The target is ubiquitin from Metallosphaera.

Target sequence: MVKVVLRGPLVSIFSGNEFSVKGDNLISILSKIDKRGIIVSDGRIKPGYLILVNGMDFRLLKKEVLEDSDTVDIIPINHGG

Starting nanobody, numbered sequentially along the chain: QVQLQESGGGLVQPGGSLRLSCAASGSISDSNYMGWYRQAPGKQREPVAISLSESNLNYAEPVKGRFTISRDNAQNKVYLQMNSLKPEDTAVYYCWLVDLEIIRLSWGQGTQVTVSS

This is the structural model for those sequences.
């Protein structure tokens, strides 16, 4: 299971700070948690999130499928100027 | 609210080195992610190096082995040592900080790095 760690206001919104999801590509994993489309819309991550996989920005990932040892941080960052 | 000030950019020949500094206006700790992003003309801003803590350091593949991020929590600074510079490293380099306790992102104004003969 991939560990997904939510930060800030996401903890209250999702009633939890940590979720375990079966591995797949990042968008699929997030869509299983994000039923209301707060993080993902139309197969894309919405603006205003810093997403790290094992501490690395997801845009730097070389692999498409996340593994059971992977941890994802989701940090909502679009506040203020 | 943390404010960030970069310094150390400039013009350098290929193969040269530069050291970027970023001073934070407030206290920093292990509850702060800090790092460097860059934006080349006509491209999206991209991550370069990210420090999750003093010992958890991550690098974009094009800069691995050439760039070193470090941070000094006591002095409220983060650094980027850039060695073996290439023309493709030409960009505006931005310091950034995320405060994980209050979930606030801060960007610096950016410093220009130009690698050209």
């Amino acid at each position: 299971m991939v560990k997904v760690v939510l930060r800030g206001p996401l903890v209250s919104i999702f009633s939890g700070n940590e979720f375990s999801v079966k591995g797949d590509n990042l968008i699929s994993i997030l869509s299983k948690i994000d039923k209301r489309g707060i993080i993902v819309s139309d197969g894309r991550i919405k603006p205003g999130y810093l997403i790290l996989v094992n501490g690395m920005d997801f845009r730097l990932l070389k692999k498409e499928v996340l593994e059971d040892s992977d941890t994802v941080d989701i940090i909502p960052i679009n506040h203020g100027g | 609210q943390v404010q960030l000030q970069e310094s150390g950019g400039g013009l350098v020949q290929p193969g040269g080195s530069l050291r970027l500094s970023c001073a934070a206006s407030g206290s920093i700790s292990d509850s702060n992610y800090m790092g460097w992003y860059r934006q080349a003309p006509g491209k999206q801003r991209e991550p370069v190096a990210i420090s999750l803590s003093e010992s958890n350091l991550n690098y974009a593949e094009p800069v691995k082995g050439r760039f070193t991020i470090s941070r000094d929590n006591a002095q409220n600074k983060v650094y980027l040592q850039m060695n073996s510079l290439k023309p493709e490293d030409t960009a505006v380099y931005y310091c950034w900080l995320v405060d994980l306790e209050i979930i606030r992102l801060s960007w610096g104004q950016g410093t220009q790095v130009t690698v050209s003969s």

All structures and binding effects described here are computed predictions, not measurements.

The first design makes two substitutions in the nanobody's CDR3, I102Q and L105K, and the result is a large predicted gain. The starting sequence has no reliable placement on the target, whereas this one docks, with Gln102 grazing the target's Asn78 and Lys105 grazing its Leu50 and Ile77. Such light contacts hardly explain the gain. Polar side chains may suit these partly exposed positions better than greasy ones, but neither substitution can be credited separately. This design becomes the incumbent, the best so far, on which the next is built and against which it is judged.

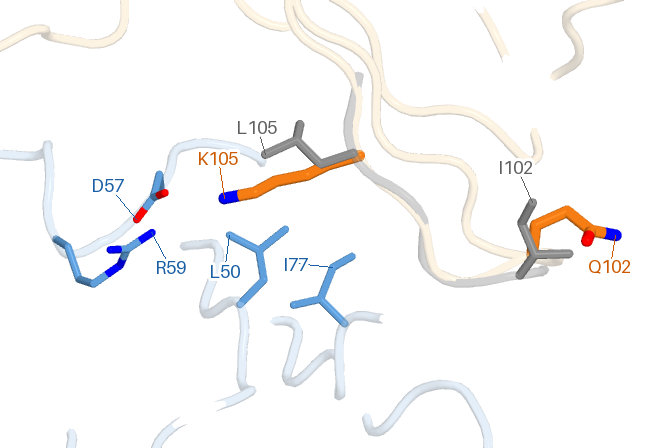
L105K and I102Q near the target's Leu50, Asp57, Arg59 and Ile77, with the old binder laid onto the new pose, old side chains in gray, new ones in orange and target residues in blue. Throughout, dashed lines are the polar contacts of just the one model drawn; only those that persist from model to model count as bonds in the text.

Pairing L52F with N58I, both in CDR2, brings a large predicted loss. In the incumbent, the binder's Leu52 rests against the target's Asn54, and its Asn58 brushes Asn54 and Met56 of the same target loop. With a bulky ring at one position and a branched hydrocarbon at the other, the binder no longer docks convincingly. Either could be responsible, and both are dropped.

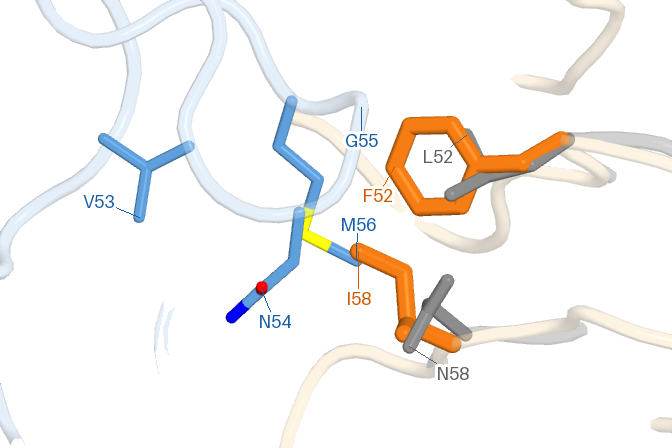
L52F and N58I laid onto the earlier design's pose, beside the target's Val53, Asn54, Gly55 and Met56.

L52I on its own also gives a large predicted loss. The binder's Leu52 had lain against the target's Asn54, and with isoleucine the whole placement becomes uncertain. These residues are isomers, so the likely issue is shape: isoleucine branches at the beta carbon, putting bulk next to the backbone, while leucine branches farther out.

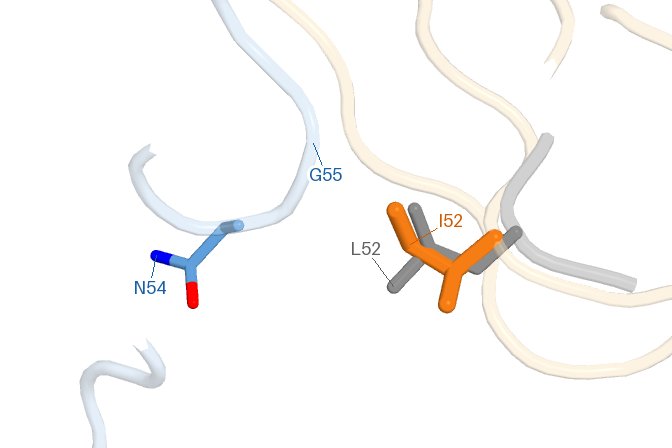
L52I laid onto the earlier design's pose, with the target's Asn54 and Gly55.

The next design carries L100A in CDR3, and the predicted loss is large. The binder's Leu100 leans on the target's Arg7, a strand residue whose long aliphatic stem can serve as a hydrophobic surface. Alanine only skims Arg7, Gly8 and Ile75. Elsewhere, the binder's Ile103 picks up the target's Pro76, but its Tyr33 loses contact with the target's Gly55. A methyl group seems too short to fill this spot, so leucine stays.

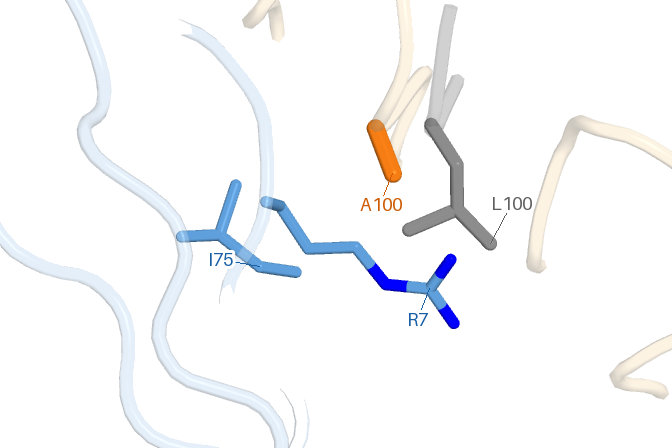
L100A with the target's Arg7 and Ile75.

With R104L, also in CDR3, predicted binding is essentially unchanged. The binder's Arg104 has only glancing contact with the target's Ile77 and Gly80, and leucine keeps a glancing contact with Ile77. That a charge can be removed so quietly suggests a peripheral position. The incumbent stands.

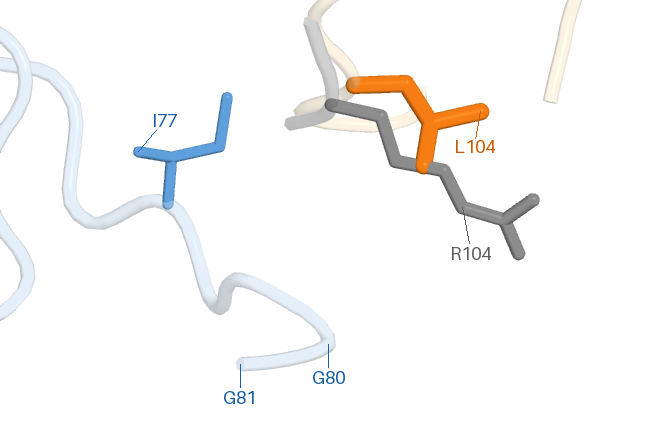
R104L near the target's Ile77, Gly80 and Gly81.

A large predicted loss follows from N58Q. The binder's Asn58 sits lightly against the target's Asn54 and Met56, and with glutamine no dependable complex emerges. The amide is the same and the chain is just one methylene longer, which suggests there is little room beside this target loop.

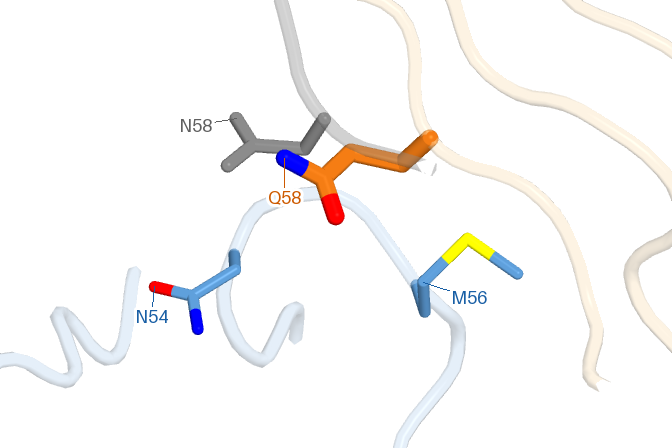
N58Q beside the target's Asn54 and Met56.

W96K, at the base of CDR3, produces a large predicted loss. The binder's Trp96 lies against the target's Leu52, a hydrophobic strand residue, and the lysine design fails to settle into a credible pose. Lysine lacks the broad, flat face of an indole, and its charge would probably be costly to bury here. Tryptophan is retained.

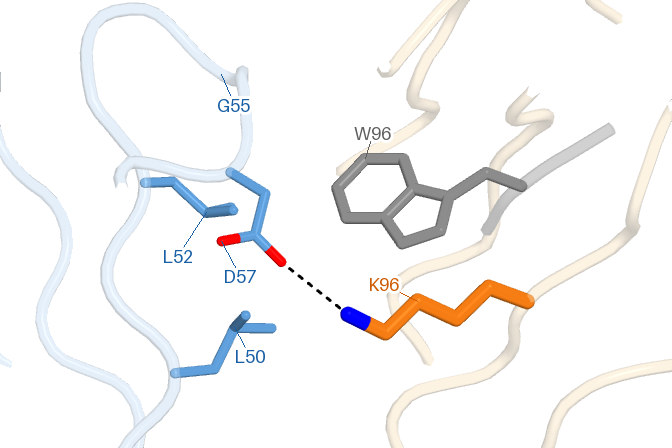
W96K with the target's Leu50, Leu52, Gly55 and Asp57.

N58S yields a clear predicted gain. Where asparagine merely brushed the target's Asn54 and Met56, serine nestles against Asn54 and forms a hydrogen bond to its backbone. The binder's Leu52 now also reaches the target's Gly55. A plausible reading is that the smaller side chain lets CDR2 sit more snugly against the target loop. This design is the new incumbent.

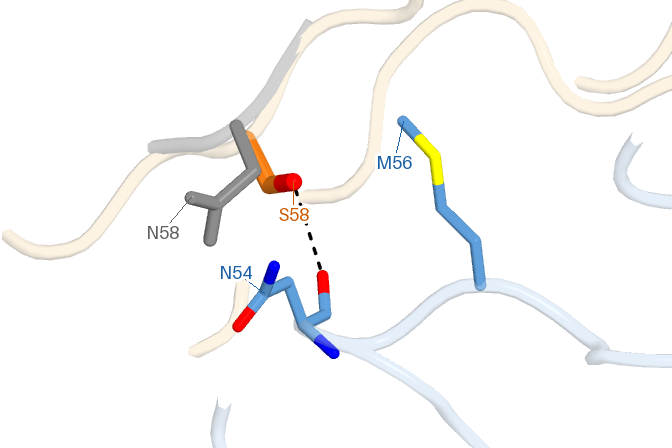
N58S beside the target's Asn54 and Met56.

Combining L52S and L100A leads to a large predicted loss. In the incumbent, the binder's Leu52 covers the target's Asn54 and Gly55, while its Leu100 covers Arg7 and Ile75. Shortening both removes hydrophobic surface from separate parts of the interface, and the pose becomes unreliable. L100A was already damaging alone, so this says little about serine at position 52.

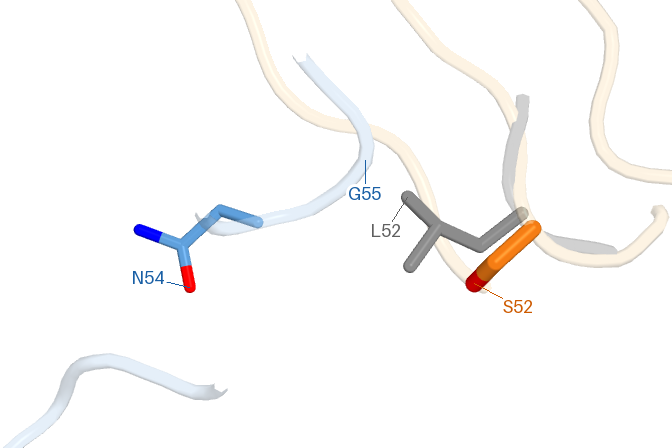
L52S laid onto the earlier design's pose, with the target's Asn54 and Gly55.

For L52M, the prediction is neither gain nor loss. Methionine meets the target's Asn54 and Gly55 just as leucine does, although the binder's Lys105 loses its packing against the target's Ile77. Like leucine, methionine is hydrophobic and unbranched at the beta carbon, which may be why it fits where isoleucine does not. The incumbent keeps leucine.

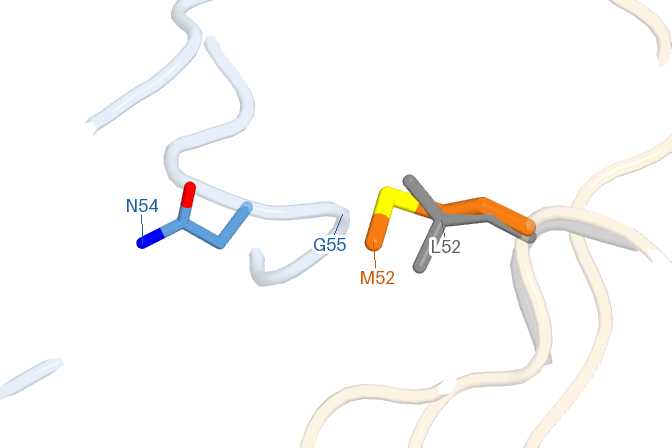
L52M with the target's Asn54 and Gly55.

Two CDR2 substitutions, L52I and Y59T, together give a large predicted loss. The binder's Ile52 holds on to the target's Gly55 but gives up Asn54, and its Thr59 grazes the target's Met56 much as tyrosine did. The hydrogen bond from the binder's Ser58 to the backbone of the target's Asn54 disappears, as does the contact of its Leu100 with the target's Ile75. This is consistent with the earlier result for L52I, though the share due to Y59T is unknown.

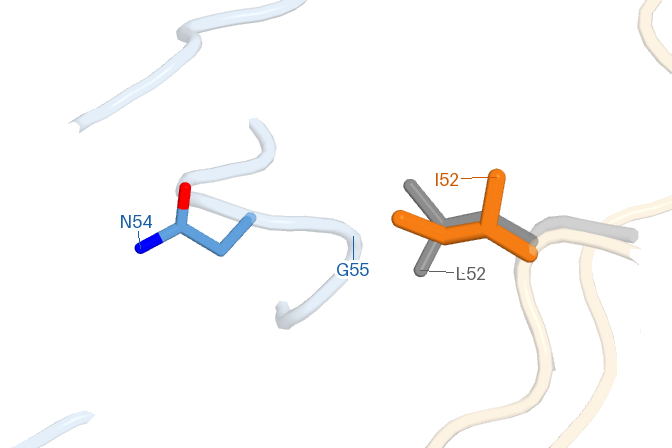
L52I beside the target's Asn54 and Gly55.

In CDR3, I103L delivers a clear predicted gain. Isoleucine lay against the target's Ile75 and Ile77. Leucine instead settles against Gly8 and Pro76, and its backbone forms a hydrogen bond with the backbone of the target's Asn78. The binder's framework residue Trp107 gains contact with the target's Leu60, while its Lys105 loses packing with the target's Ile77. Moving the branch away from the main chain may let CDR3 line up better with the target's C-terminal stretch. This design takes over as the incumbent.

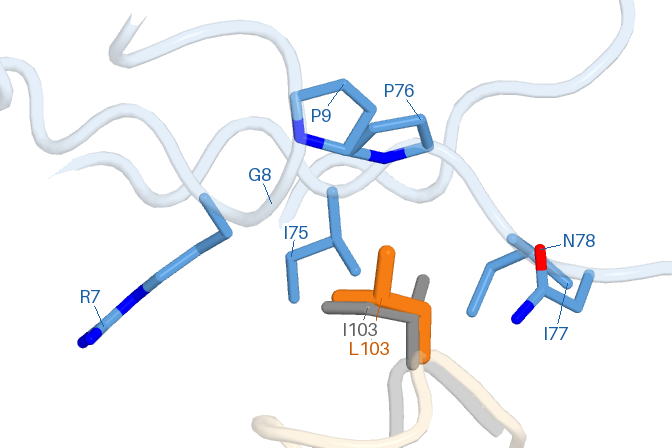
I103L with the target's Arg7, Gly8, Pro9, Ile75, Pro76, Ile77 and Asn78.

R104L, made on this new background, leaves predicted binding about where it was. Arginine skims the target's Ile77, Gly80 and Gly81, whereas leucine makes firmer contact with Asn78. An added contact need not be an advantage, perhaps because a hydrophobic side chain earns little against a polar loop residue. Arginine stays.

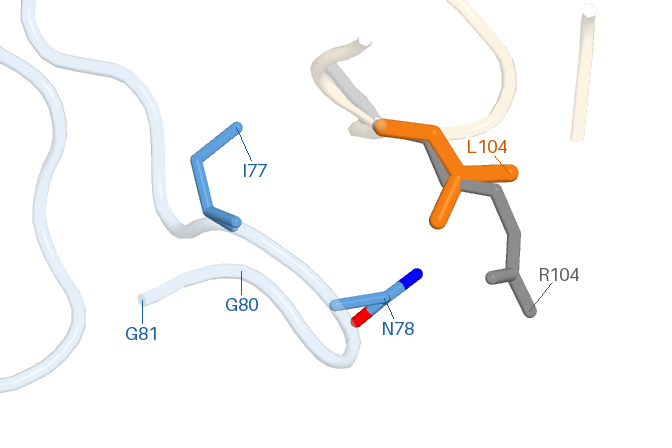
R104L near the target's Ile77, Asn78, Gly80 and Gly81.

S58Q together with L100D results in a large predicted loss. The incumbent's Ser58 hydrogen bond to the backbone of the target's Asn54, and its Leu100 packing against the target's Arg7 and Ile75, give way to a complex that cannot be placed with confidence. Aspartate might look like a natural partner for Arg7, but nothing here supports that idea. Nor is it fairly tested, since glutamine at position 58 was already harmful alone.

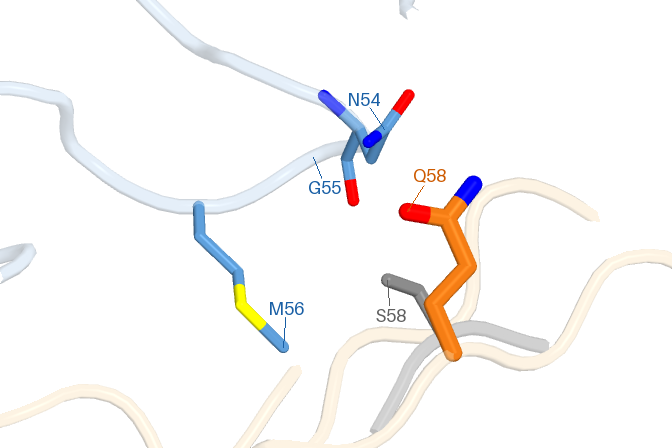
S58Q laid onto the earlier design's pose, with the target's Asn54, Gly55 and Met56.

N32Y, in CDR1, makes no appreciable predicted difference. Neither asparagine nor tyrosine keeps a consistent contact with the target. An aromatic ring can be valuable at an interface, but here it apparently has nothing within reach, and the substitution is not kept.

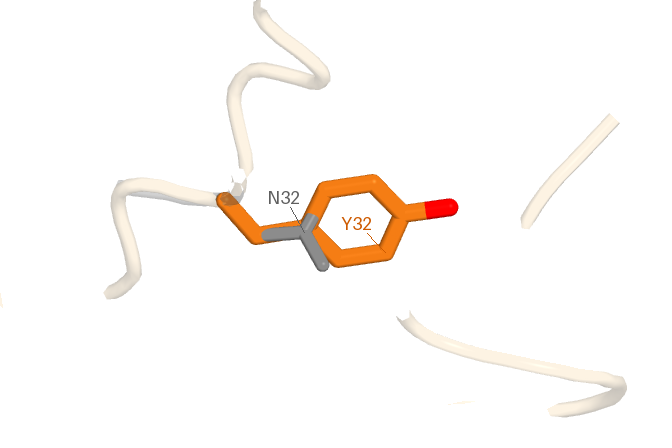
N32Y, with no target residue close enough to be drawn.

Reverting position 58 with S58N causes a clear predicted loss. Asparagine now makes the same hydrogen bond to the backbone of the target's Asn54 that serine does, but the binder's Leu52 no longer reaches the target's Gly55. The bond alone therefore seems not to explain serine's advantage. Size fits the evidence better, since the predictions worsen from serine to asparagine to glutamine. Serine remains.

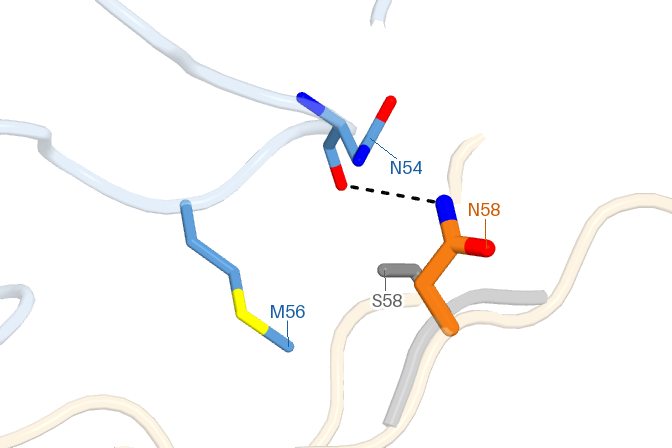
S58N beside the target's Asn54 and Met56.

When N32Y and R104L are combined, predicted binding holds level. The binder's position 32 still has no lasting contact, and its Leu104 again trades arginine's light touches on the target's Ile77, Gly80 and Gly81 for packing against Asn78. Two individually neutral substitutions are neutral together, and the incumbent is unchanged.

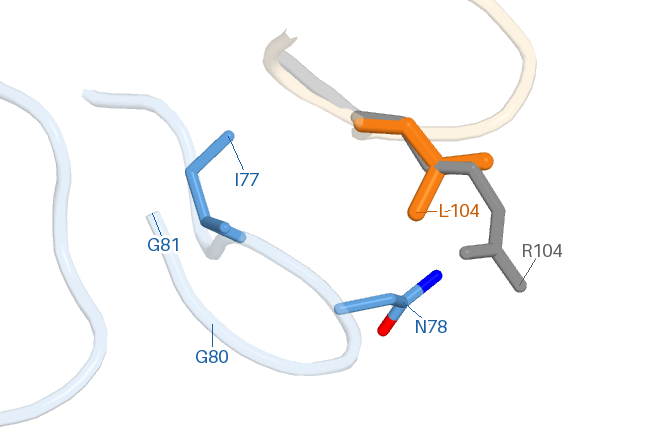
R104L with the target's Ile77, Asn78, Gly80 and Gly81.

L103D comes out as a large predicted loss. The binder's Leu103 fits against the target's Gly8 and Pro76 and pairs its backbone with the target's Asn78, but with aspartate no trustworthy pose remains. Aspartate could in principle make the same backbone bond, so the likely problem is a short, charged side chain on a nonpolar patch.

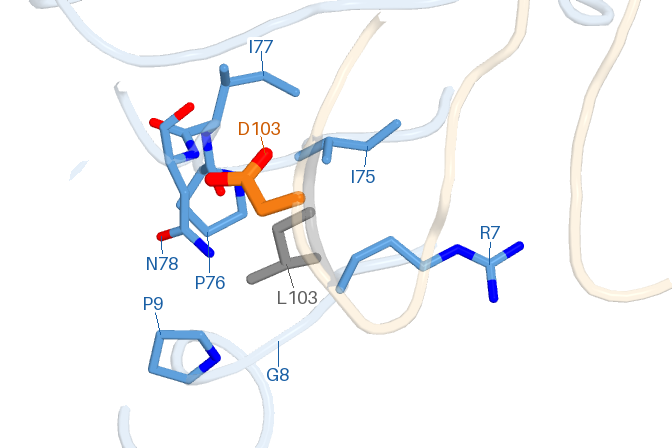
L103D laid onto the earlier design's pose, with the target's Arg7, Gly8, Pro9, Ile75, Pro76, Ile77 and Asn78.

The best design overall carries N58S, I102Q, I103L and L105K. It shows a large predicted gain over the start, and its interface is modelled with confidence.

Final sequence: QVQLQESGGGLVQPGGSLRLSCAASGSISDSNYMGWYRQAPGKQREPVAISLSESNLSYAEPVKGRFTISRDNAQNKVYLQMNSLKPEDTAVYYCWLVDLEQLRKSWGQGTQVTVSS

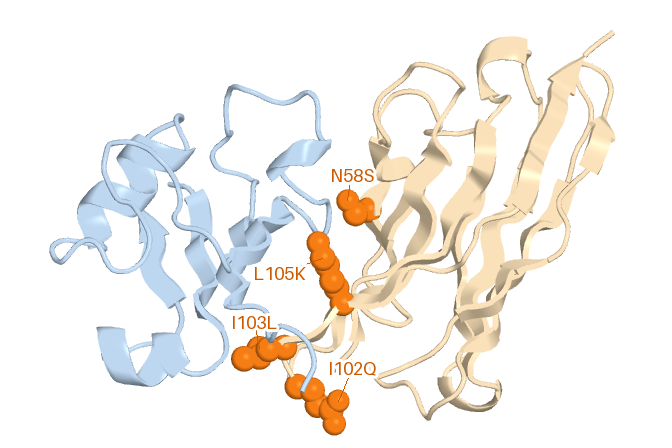
The whole final complex, with the target in pale blue, the binder in pale orange and the side chains that differ from the start as orange spheres.

The predictions favor a binder that lays hydrophobic side chains across the target's strands. The binder's Trp96 meets the target's Leu52, Val98 meets Leu50, and Leu100 meets Arg7 and Ile75. Beside them, the binder's Tyr33 forms hydrogen bonds to the target's Arg7 and Asp73. Toward the target's C terminus, leucine is preferred at binder position 103, where it covers the target's Gly8 and Pro76, and the backbones of the binder's Gln102 and Leu103 both bond to the target's Asn78. Polar residues at binder positions 102 and 105 are favored as a pair.

Along the target's loop from Asn54 to Met56, the predictions favor a close fit: leucine or methionine at binder position 52 and a small serine at 58, with the binder's Ile50 lying against the target's Gly55 and Met56. The framework contributes too, though these positions were not varied. The binder's Tyr37, Gln44, Pro47 and Trp107 surround the target's helical Leu60, with Tyr37 and Gln44 hydrogen bonding to the backbones of the target's Asp57 and Arg59, respectively.

The choices to avoid in the binder, according to the predictions, are isoleucine at 52, a longer side chain at 58, alanine at 100, and charged replacements such as lysine at 96 or aspartate at 103. Positions 32 and 104 tolerate the substitutions tried but show no predicted gain from them.